# Designing a minibinder against an Onchocerca Suf domain-containing protein

This site poses a problem of mixed chemistry. Its helices present aromatic and aliphatic side chains beside a group of acidic ones, with the start of the chain nearby, so a binder must cover oily surface while accommodating charges and polar backbone. The target is a Suf domain-containing protein from Onchocerca, possibly a single domain of it, and the binder is a 75-residue helical miniprotein.

Target sequence: MEFVTQAFELMIMEFGSKTHECWIDYANFMLKYEPLTLQTIHRRAMACLTSNEIESFLVAYNSLLQNAASNYSGFDSDIGKDVEDLSDDDDENNSETEKFT

Starting binder: NISVDELVDILLEIAKNPNKDPARAARAIIEASERSKKGSYSERRKLIRVLTEHPEVFEEIARKVKEALEKAASQ

The two are predicted to dock like this:
């Protein structure tokens, strides 16, 4: 994927500190074609992005991993989820719904 | 010069049947390769996104173009 990778790298060089969107596009591509390098993309994005973009990146990146997990269930253990998972501790089940309706 | 949206539409057609018109596919890949590295953020992003939907198809076409150019240059 040489010319696509070159295009991503040029995009990253120009915009990689300013916006998380190009990193998410690159991560999505790597997940499809070189999933072992995905951790490298994650680490590079965290190092390059300004602090106001990092949270948006992490939200979108975690979303991308969850979609991938539905297709590549063996991948979850290699990625090492160190992002804040906002929905993980929220045990909002039917315990508060009144059981009369 | 065609618009980025027209180029995206052409690339999508090529992905469906890449061997139907090899010359058209080659020209589209050359144009997409150049414009994905230049232009506005949104235009480059559009091209890269369509190229990554079927990257094996478009990389094969790009490889054939490179080989053809190298063969012509060696003569």
């Amino acid at each position: 994927m040489e010319f696509v990778t070159q295009a991503f790298e040029l995009m990253i060089m120009e915009f990689g500190s300013k916006t998380h969107e190009c990193w998410i596009d690159y991560a999505n591509f790597m997940l499809k074609y070189e999933p072992l390098t995905l951790q490298t993309i994650h680490r590079r994005a965290m190092a390059c992005l300004t602090s106001n973009e990092i949270e948006s990146f992490l939200v979108a990146y975690n979303s991308l991993l969850q979609n991938a997990a539905s297709n590549y269930s063996g991948f979850d253990s290699d990625i090492g989820k160190d992002v804040e998972d906002l929905s993980d501790d929220d045990d909002e089940n039917n315990s508060e719904t009144e059981k009369f309706t | 010069n065609i618009s980025v949206d027209e180029l995206v539409d052409i690339l999508l057609e090529i992905a469906k049947n890449p061997n139907k018109d090899p010359a058209r596919a080659a020209r589209a890949i050359i144009e997409a390769s150049e414009r994905s590295k230049k232009g506005s953020y949104s235009e480059r992003r559009k091209l890269i996104r369509v190229l990554t939907e079927h990257p094996e198809v478009f990389e094969e076409i790009a490889r054939k173009v490179k080989e053809a150019l190298e063969k012509a240059a060696s003569q």

All structures and binding effects described here are computed, not measured. Each step makes substitutions in the binder and is compared with the baseline, the best design up to that point.

## The contact faces of helices 2 and 3

Step 1. Could S33E weaken the interaction with the target?

Result: Unlikely; it is predicted to strengthen it. On binder helix 2, serine and glutamate both rest against target F3. The longer side chain may cover the ring better, or simply favor the helix, but the contacts do not settle the reason. S33E enters the baseline.

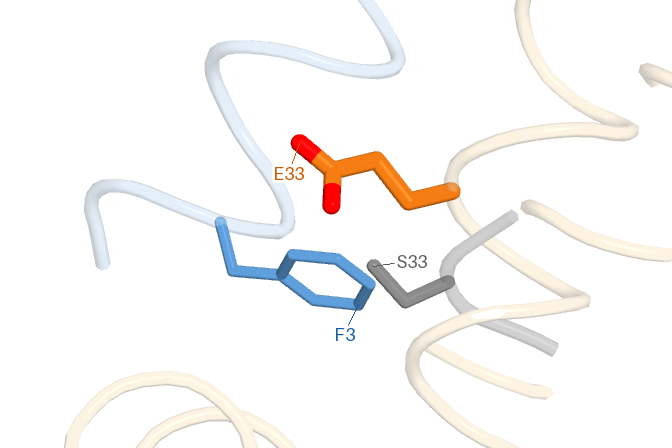
S33E beside target F3, with the old side chain in gray, the new one in orange and target residues in blue. The close-ups each come from a single predicted structure, whose polar contacts are dashed; some don't hold up in repeat predictions, and the text doesn't count them.

Step 2. What is the expected affinity change for the R45K variant?

Result: None to speak of. R45, on binder helix 3, forms salt bridges with target E21 and D25. Lysine keeps only the bridge to E21, while binder R44 gains contact with target F15. A positive charge beside this acidic pair may be enough. The baseline retains arginine.

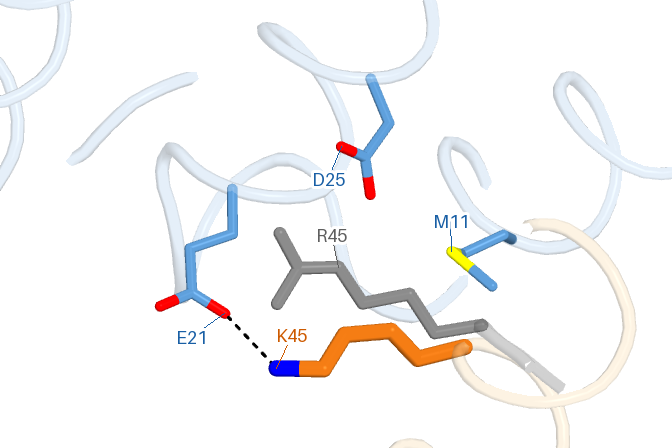
R45K with target M11, E21 and D25.

## Helix 4 and the start of the target chain

Step 3. Is E59D likely to strengthen binding?

Result: No, it is probably neutral. E59, on binder helix 4, lies against target M1 through V4 and hydrogen-bonds to the backbone of E2, F3 and V4. The shorter aspartate touches less but bonds to the backbone of M1, E2 and F3. Either carboxylate can plausibly cap the exposed amides where the target's first helix begins. E59 stays.

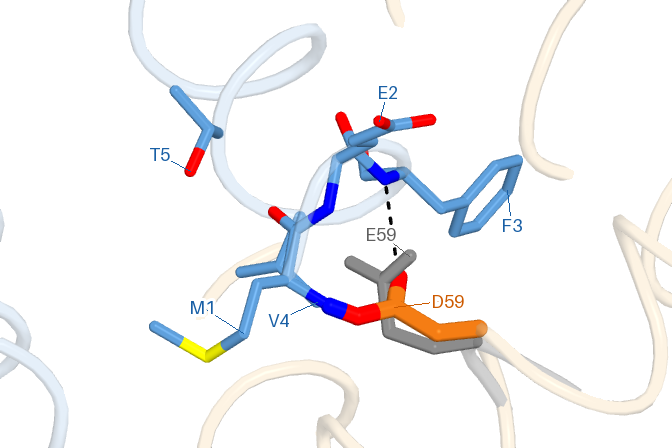
E59D with target residues M1 through T5.

Step 4. Would S36Y+R44K+E59L make the binder better?

Result: Probably not; predicted binding is far worse. On helix 2, S36 only grazes target A7 and L10, whereas tyrosine contacts A7 and M11 and bonds to the A7 backbone. K44 preserves the salt bridge to target E14 and adds contact with M11 and F15. L59 touches target F3 but forfeits the backbone hydrogen bonds, and binder E33 loses F3. Those lost bonds are a plausible cost, though the substitutions cannot be judged separately. None is kept.

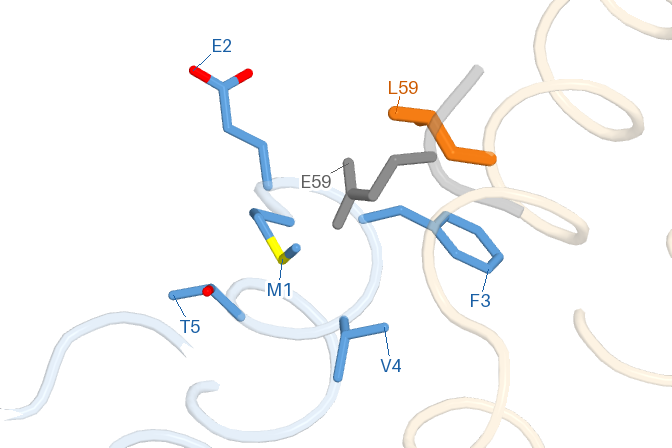
E59L with target residues M1 through T5.

Step 5. How would you describe the impact of E59M on binding?

Result: Negative, most likely. Methionine contacts only target M1 and makes none of glutamate's backbone hydrogen bonds. Binder P55 also loses target F29, and small gains along helix 3 apparently do not compensate. This suggests that position 59 needs a polar group. The baseline is unchanged.

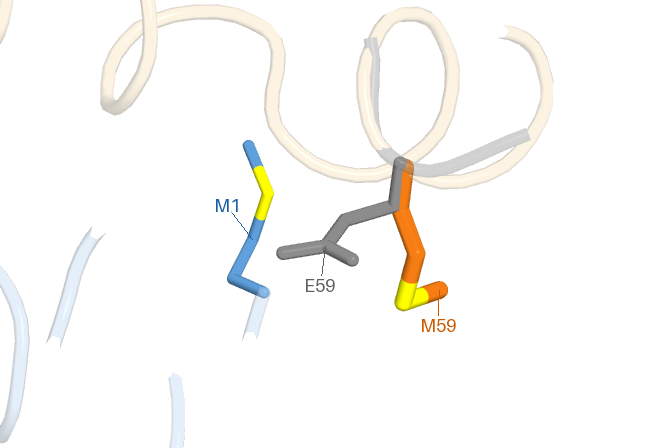
E59M near target M1, with the old binder laid onto the new pose.

## The hydrophobic patch and its borders

Step 6. Could S36L weaken the interaction with the target?

Result: Unlikely; the prediction is stronger binding. Leucine settles against target A7, which serine hardly reaches, probably filling a nonpolar gap. Binder R44 gains target F15, and the design improves even though binder R49 loses its salt bridge to target D25. S36L is carried forward.

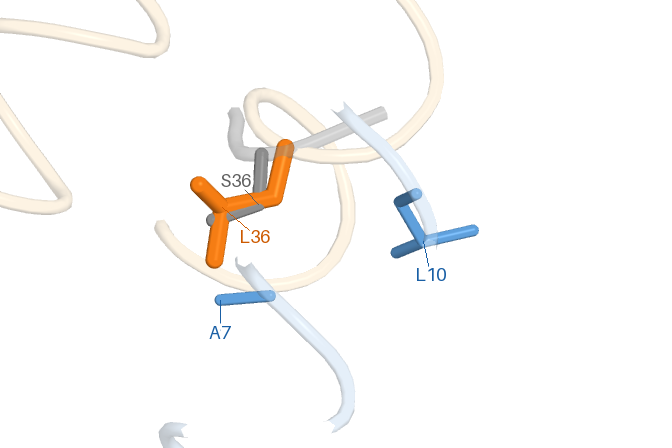
S36L with target A7 and L10.

Step 7. What is the expected affinity change for the E59R variant?

Result: A decrease. Arginine lies against target E2 but forms no salt bridge with it, and the backbone hydrogen bonds of E59 disappear. Its side chain donates hydrogen bonds rather than accepting them, which probably makes it a poor partner for exposed amides. The baseline keeps glutamate.

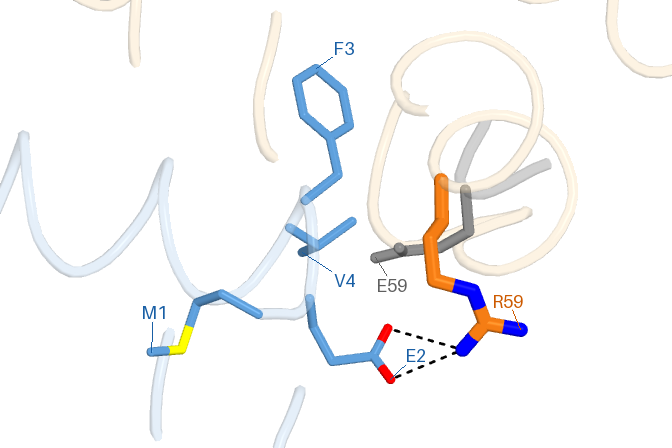
E59R with target M1, E2, F3 and V4.

Step 8. Is L51I likely to strengthen binding?

Result: Yes, likely. Leucine at this helix 3 position contacts target F3, while isoleucine reaches both F3 and V4. The two are equal in size and similarly nonpolar, so the predicted gain probably comes from shape, with the branch nearer the backbone fitting this surface better. L51I joins the baseline.

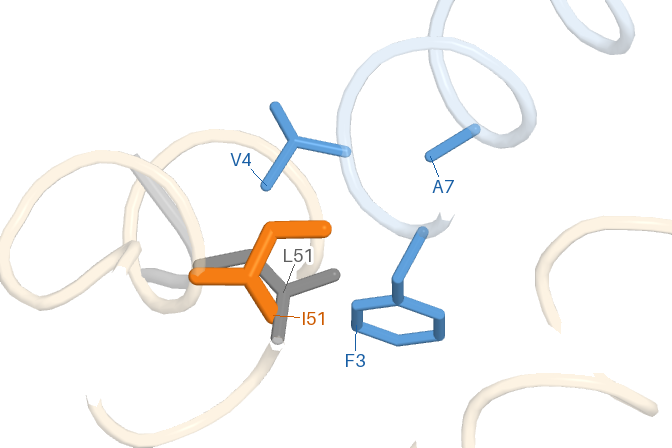
L51I with target F3, V4 and A7.

Step 9. Would R45H+T52M+K66Y make the binder better?

Result: Probably not; it looks much worse in the prediction. H45 trades the salt bridges to target E21 and D25 for a hydrogen bond to D25. M52 keeps threonine's contacts with target F8 and F29 and extends to D25. Position 66 stays peripheral, its light touch moving from target E2 to F3 and Q6. Binder E59 also loses its bond to the target V4 backbone and sits near the like-charged E2. Lost charge pairing may contribute, but no single cause is isolated. The set is dropped.

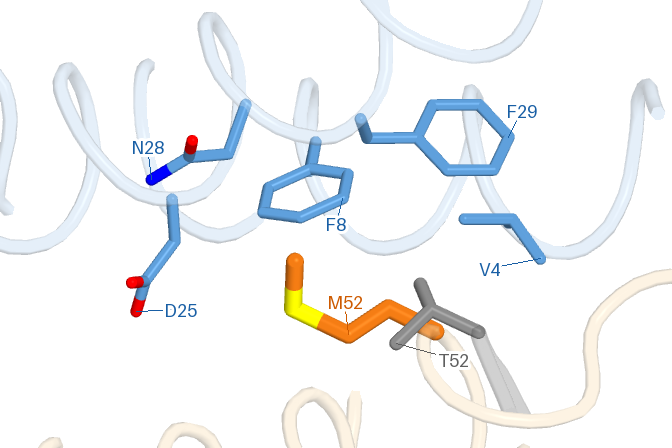
T52M with target V4, F8, D25, N28 and F29.

Step 10. How would you describe the impact of E59I on binding?

Result: Strongly negative, most likely. Isoleucine touches target M1 and V4 but cannot hydrogen-bond through its side chain, and binder K37 and R44 lose contacts farther along the interface. As with methionine, nonpolar contact seems a poor replacement for bonds to the target backbone. E59 remains.

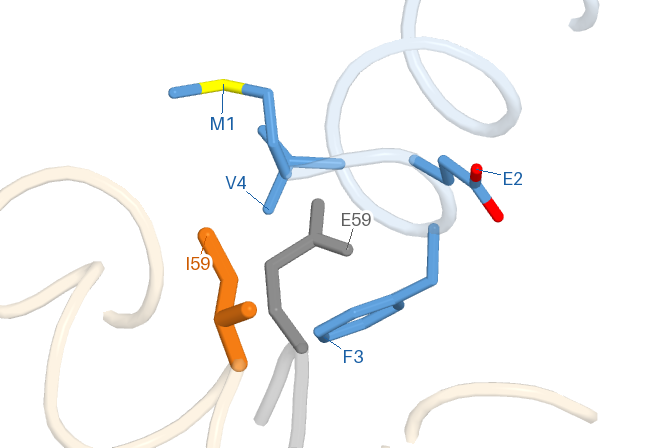
E59I with target M1, E2, F3 and V4.

Step 11. Could T52S+P55A+K71E weaken the interaction with the target?

Result: Yes, it likely weakens it. S52 still contacts target F8 and F29, and position 71 has no lasting target contact with either residue. P55, early in binder helix 4, meets target M1, F29 and Y33, whereas alanine retains only Y33. Binder F58 also loses target F3. Thinner hydrophobic coverage is a reasonable explanation, though it cannot be assigned to one substitution. The baseline stands.

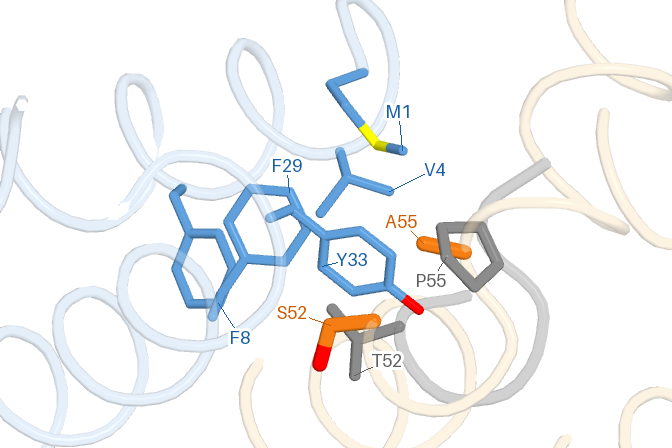
P55A and T52S with target M1, V4, F8, F29 and Y33.

## The helix 4 edge and the outer surface

Step 12. What is the expected affinity change for the N1S+E31I+E59N variant?

Result: An increase. Binder positions 1 and 31 make no persistent target contact before or after. N59 touches target M1 and keeps hydrogen bonds to the backbone of F3 and V4. Its amide can accept such bonds without placing a negative charge near target E2, which may help. The other substitutions could act through the binder's own fold, so the credit belongs to the set. All three are carried forward.

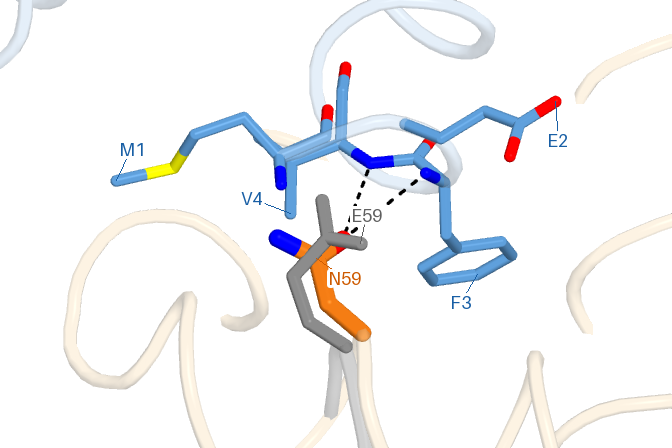
E59N with target M1, E2, F3 and V4.

Step 13. Is P55I likely to strengthen binding?

Result: No, it probably weakens it greatly. Isoleucine keeps target F29 and Y33 and exchanges M1 for V4. Elsewhere, binder I29 loses target F3, Y41 swaps its hydrogen bond to target E21 for one to the C22 backbone, and R45 loses target M11. Proline's compact, rigid ring may help seat the helices in a way that isoleucine cannot. P55 stays.

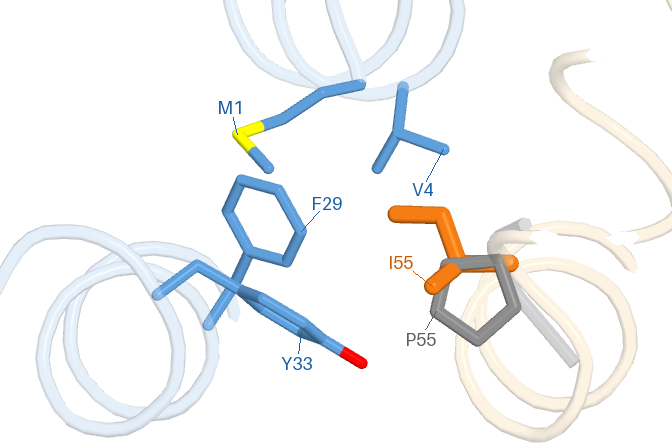
P55I with target M1, V4, F29 and Y33, the old binder laid onto the new pose.

## Along the target's first helix

Step 14. Would L36R make the binder better?

Result: Probably not; computed binding is far worse. In the baseline, L36 lies against target F3 and A7. Arginine keeps both, adds Q6 and L10, and hydrogen-bonds to Q6 and the F3 backbone, while binder K37 loses target L10. The added contacts may be outweighed by the cost of partly burying a long, charged side chain against a mostly nonpolar surface. Leucine is retained.

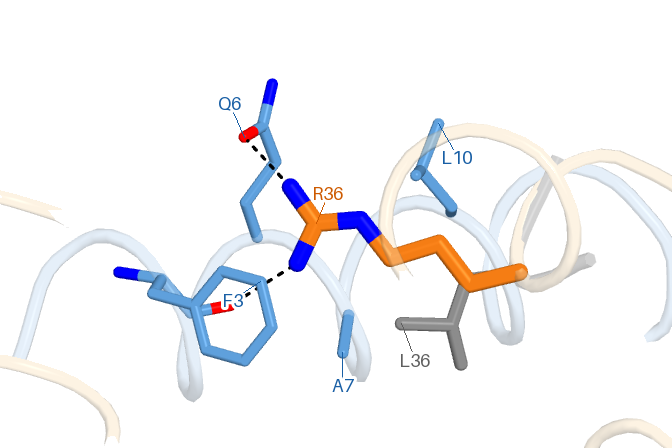
L36R with target F3, Q6, A7 and L10.

Step 15. How would you describe the impact of L36W on binding?

Result: Very negative, most likely. Tryptophan touches the same target residues as leucine, F3 and A7, but binder F58 loses F3 and Y41 loses its bond to target E21. The large ring may crowd the interface, suggesting that size matters here as well as hydrophobicity. L36 stays.

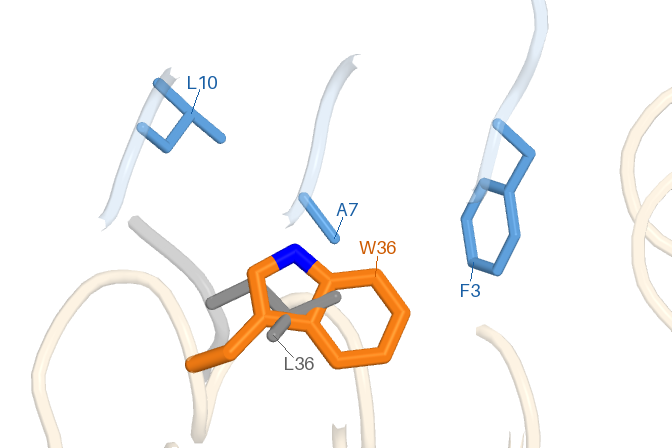
L36W with target F3, A7 and L10.

Step 16. Could E33K+L36E+R45I weaken the interaction with the target?

Result: Yes, it likely weakens it a great deal. K33 still rests on target F3. E36 gives up F3 and sets a carboxylate against nonpolar target A7 and L10. I45 touches target M11 and D25 but forms no salt bridges. Charge on an oily surface and a hydrocarbon beside acids both look unfavorable, though their shares are unknown. None is adopted.

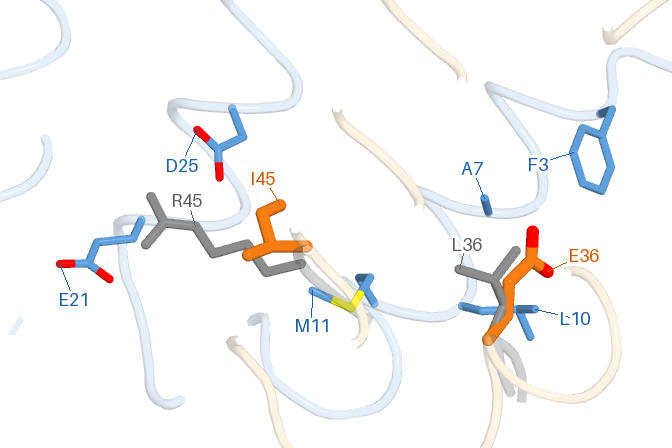
L36E and R45I with target F3, A7, L10, M11, E21 and D25.

Step 17. What is the expected affinity change for the I51T variant?

Result: A large decrease. Threonine keeps target F3 but loses V4, and binder R45 loses target M11. It branches like isoleucine but is smaller and carries a hydroxyl, so this position seems to need nonpolar bulk as well as shape. I51 remains.

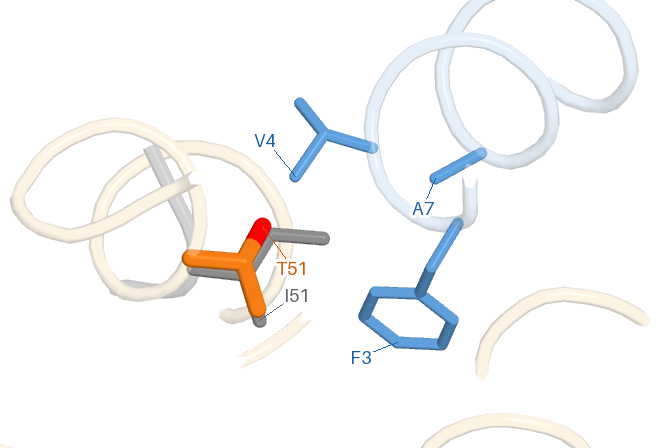
I51T with target F3, V4 and A7.

Step 18. Is K66E likely to strengthen binding?

Result: No, it is probably neutral. K66, on helix 4, now forms a salt bridge with target E2, and glutamate replaces it with a like-charge approach. The lack of a clear penalty suggests that this peripheral pair is screened by water and contributes little. K66 is kept.

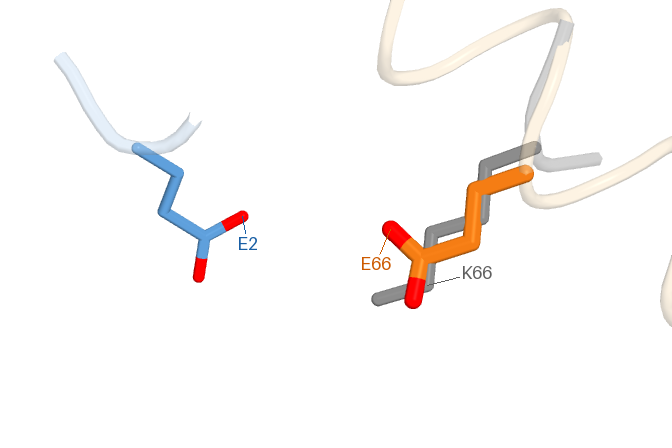
K66E beside target E2.

## What this target wants from a binder

The best design is the baseline from step 12, carrying N1S+E31I+S33E+S36L+L51I+E59N. It is predicted to bind far better than the starting design, with a confidently modelled interface.

Final binder: SISVDELVDILLEIAKNPNKDPARAARAIIIAEERLKKGSYSERRKLIRVITEHPEVFNEIARKVKEALEKAASQ

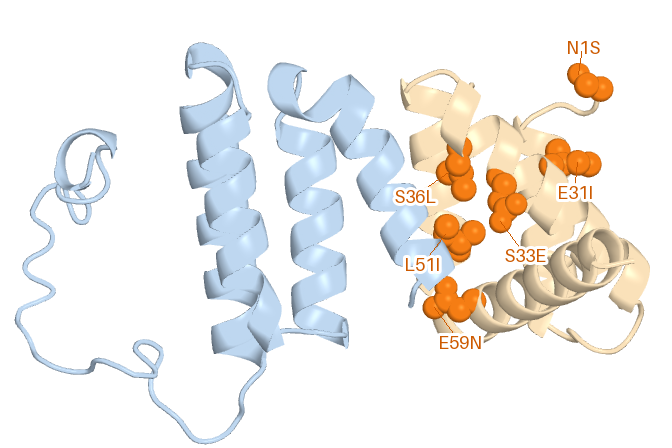
The whole final complex, with the target in pale blue, the binder in pale orange and side chains that differ from the start as orange spheres.

The predictions favor close, mostly nonpolar coverage of the target's first helix. Target F3 is the hub, surrounded by binder I29, E33, L36, I51, F58 and A62. Glutamate is preferred to serine at 33, a medium aliphatic side chain at 36, and isoleucine at 51, where it also reaches target V4. Binder I48 and T52 cover target F8, and P55 meets target M1, F29 and Y33.

At the polar borders, the predictions favor a hydrogen-bond acceptor at binder position 59 for the target backbone: glutamate, aspartate or, as in the best design, asparagine. Binder R44 and R45 pair with target E14, E21 and D25, alongside Y41, which covers target M11 and F15. Lysine is tolerated at 45, while uncharged replacements there appear only in combinations that fare badly. The charge at 66 seems to matter little.

The changes to avoid, according to the predictions, are nonpolar or positive side chains at binder position 59, arginine or tryptophan at 36, a small polar residue at 51, and isoleucine in place of P55.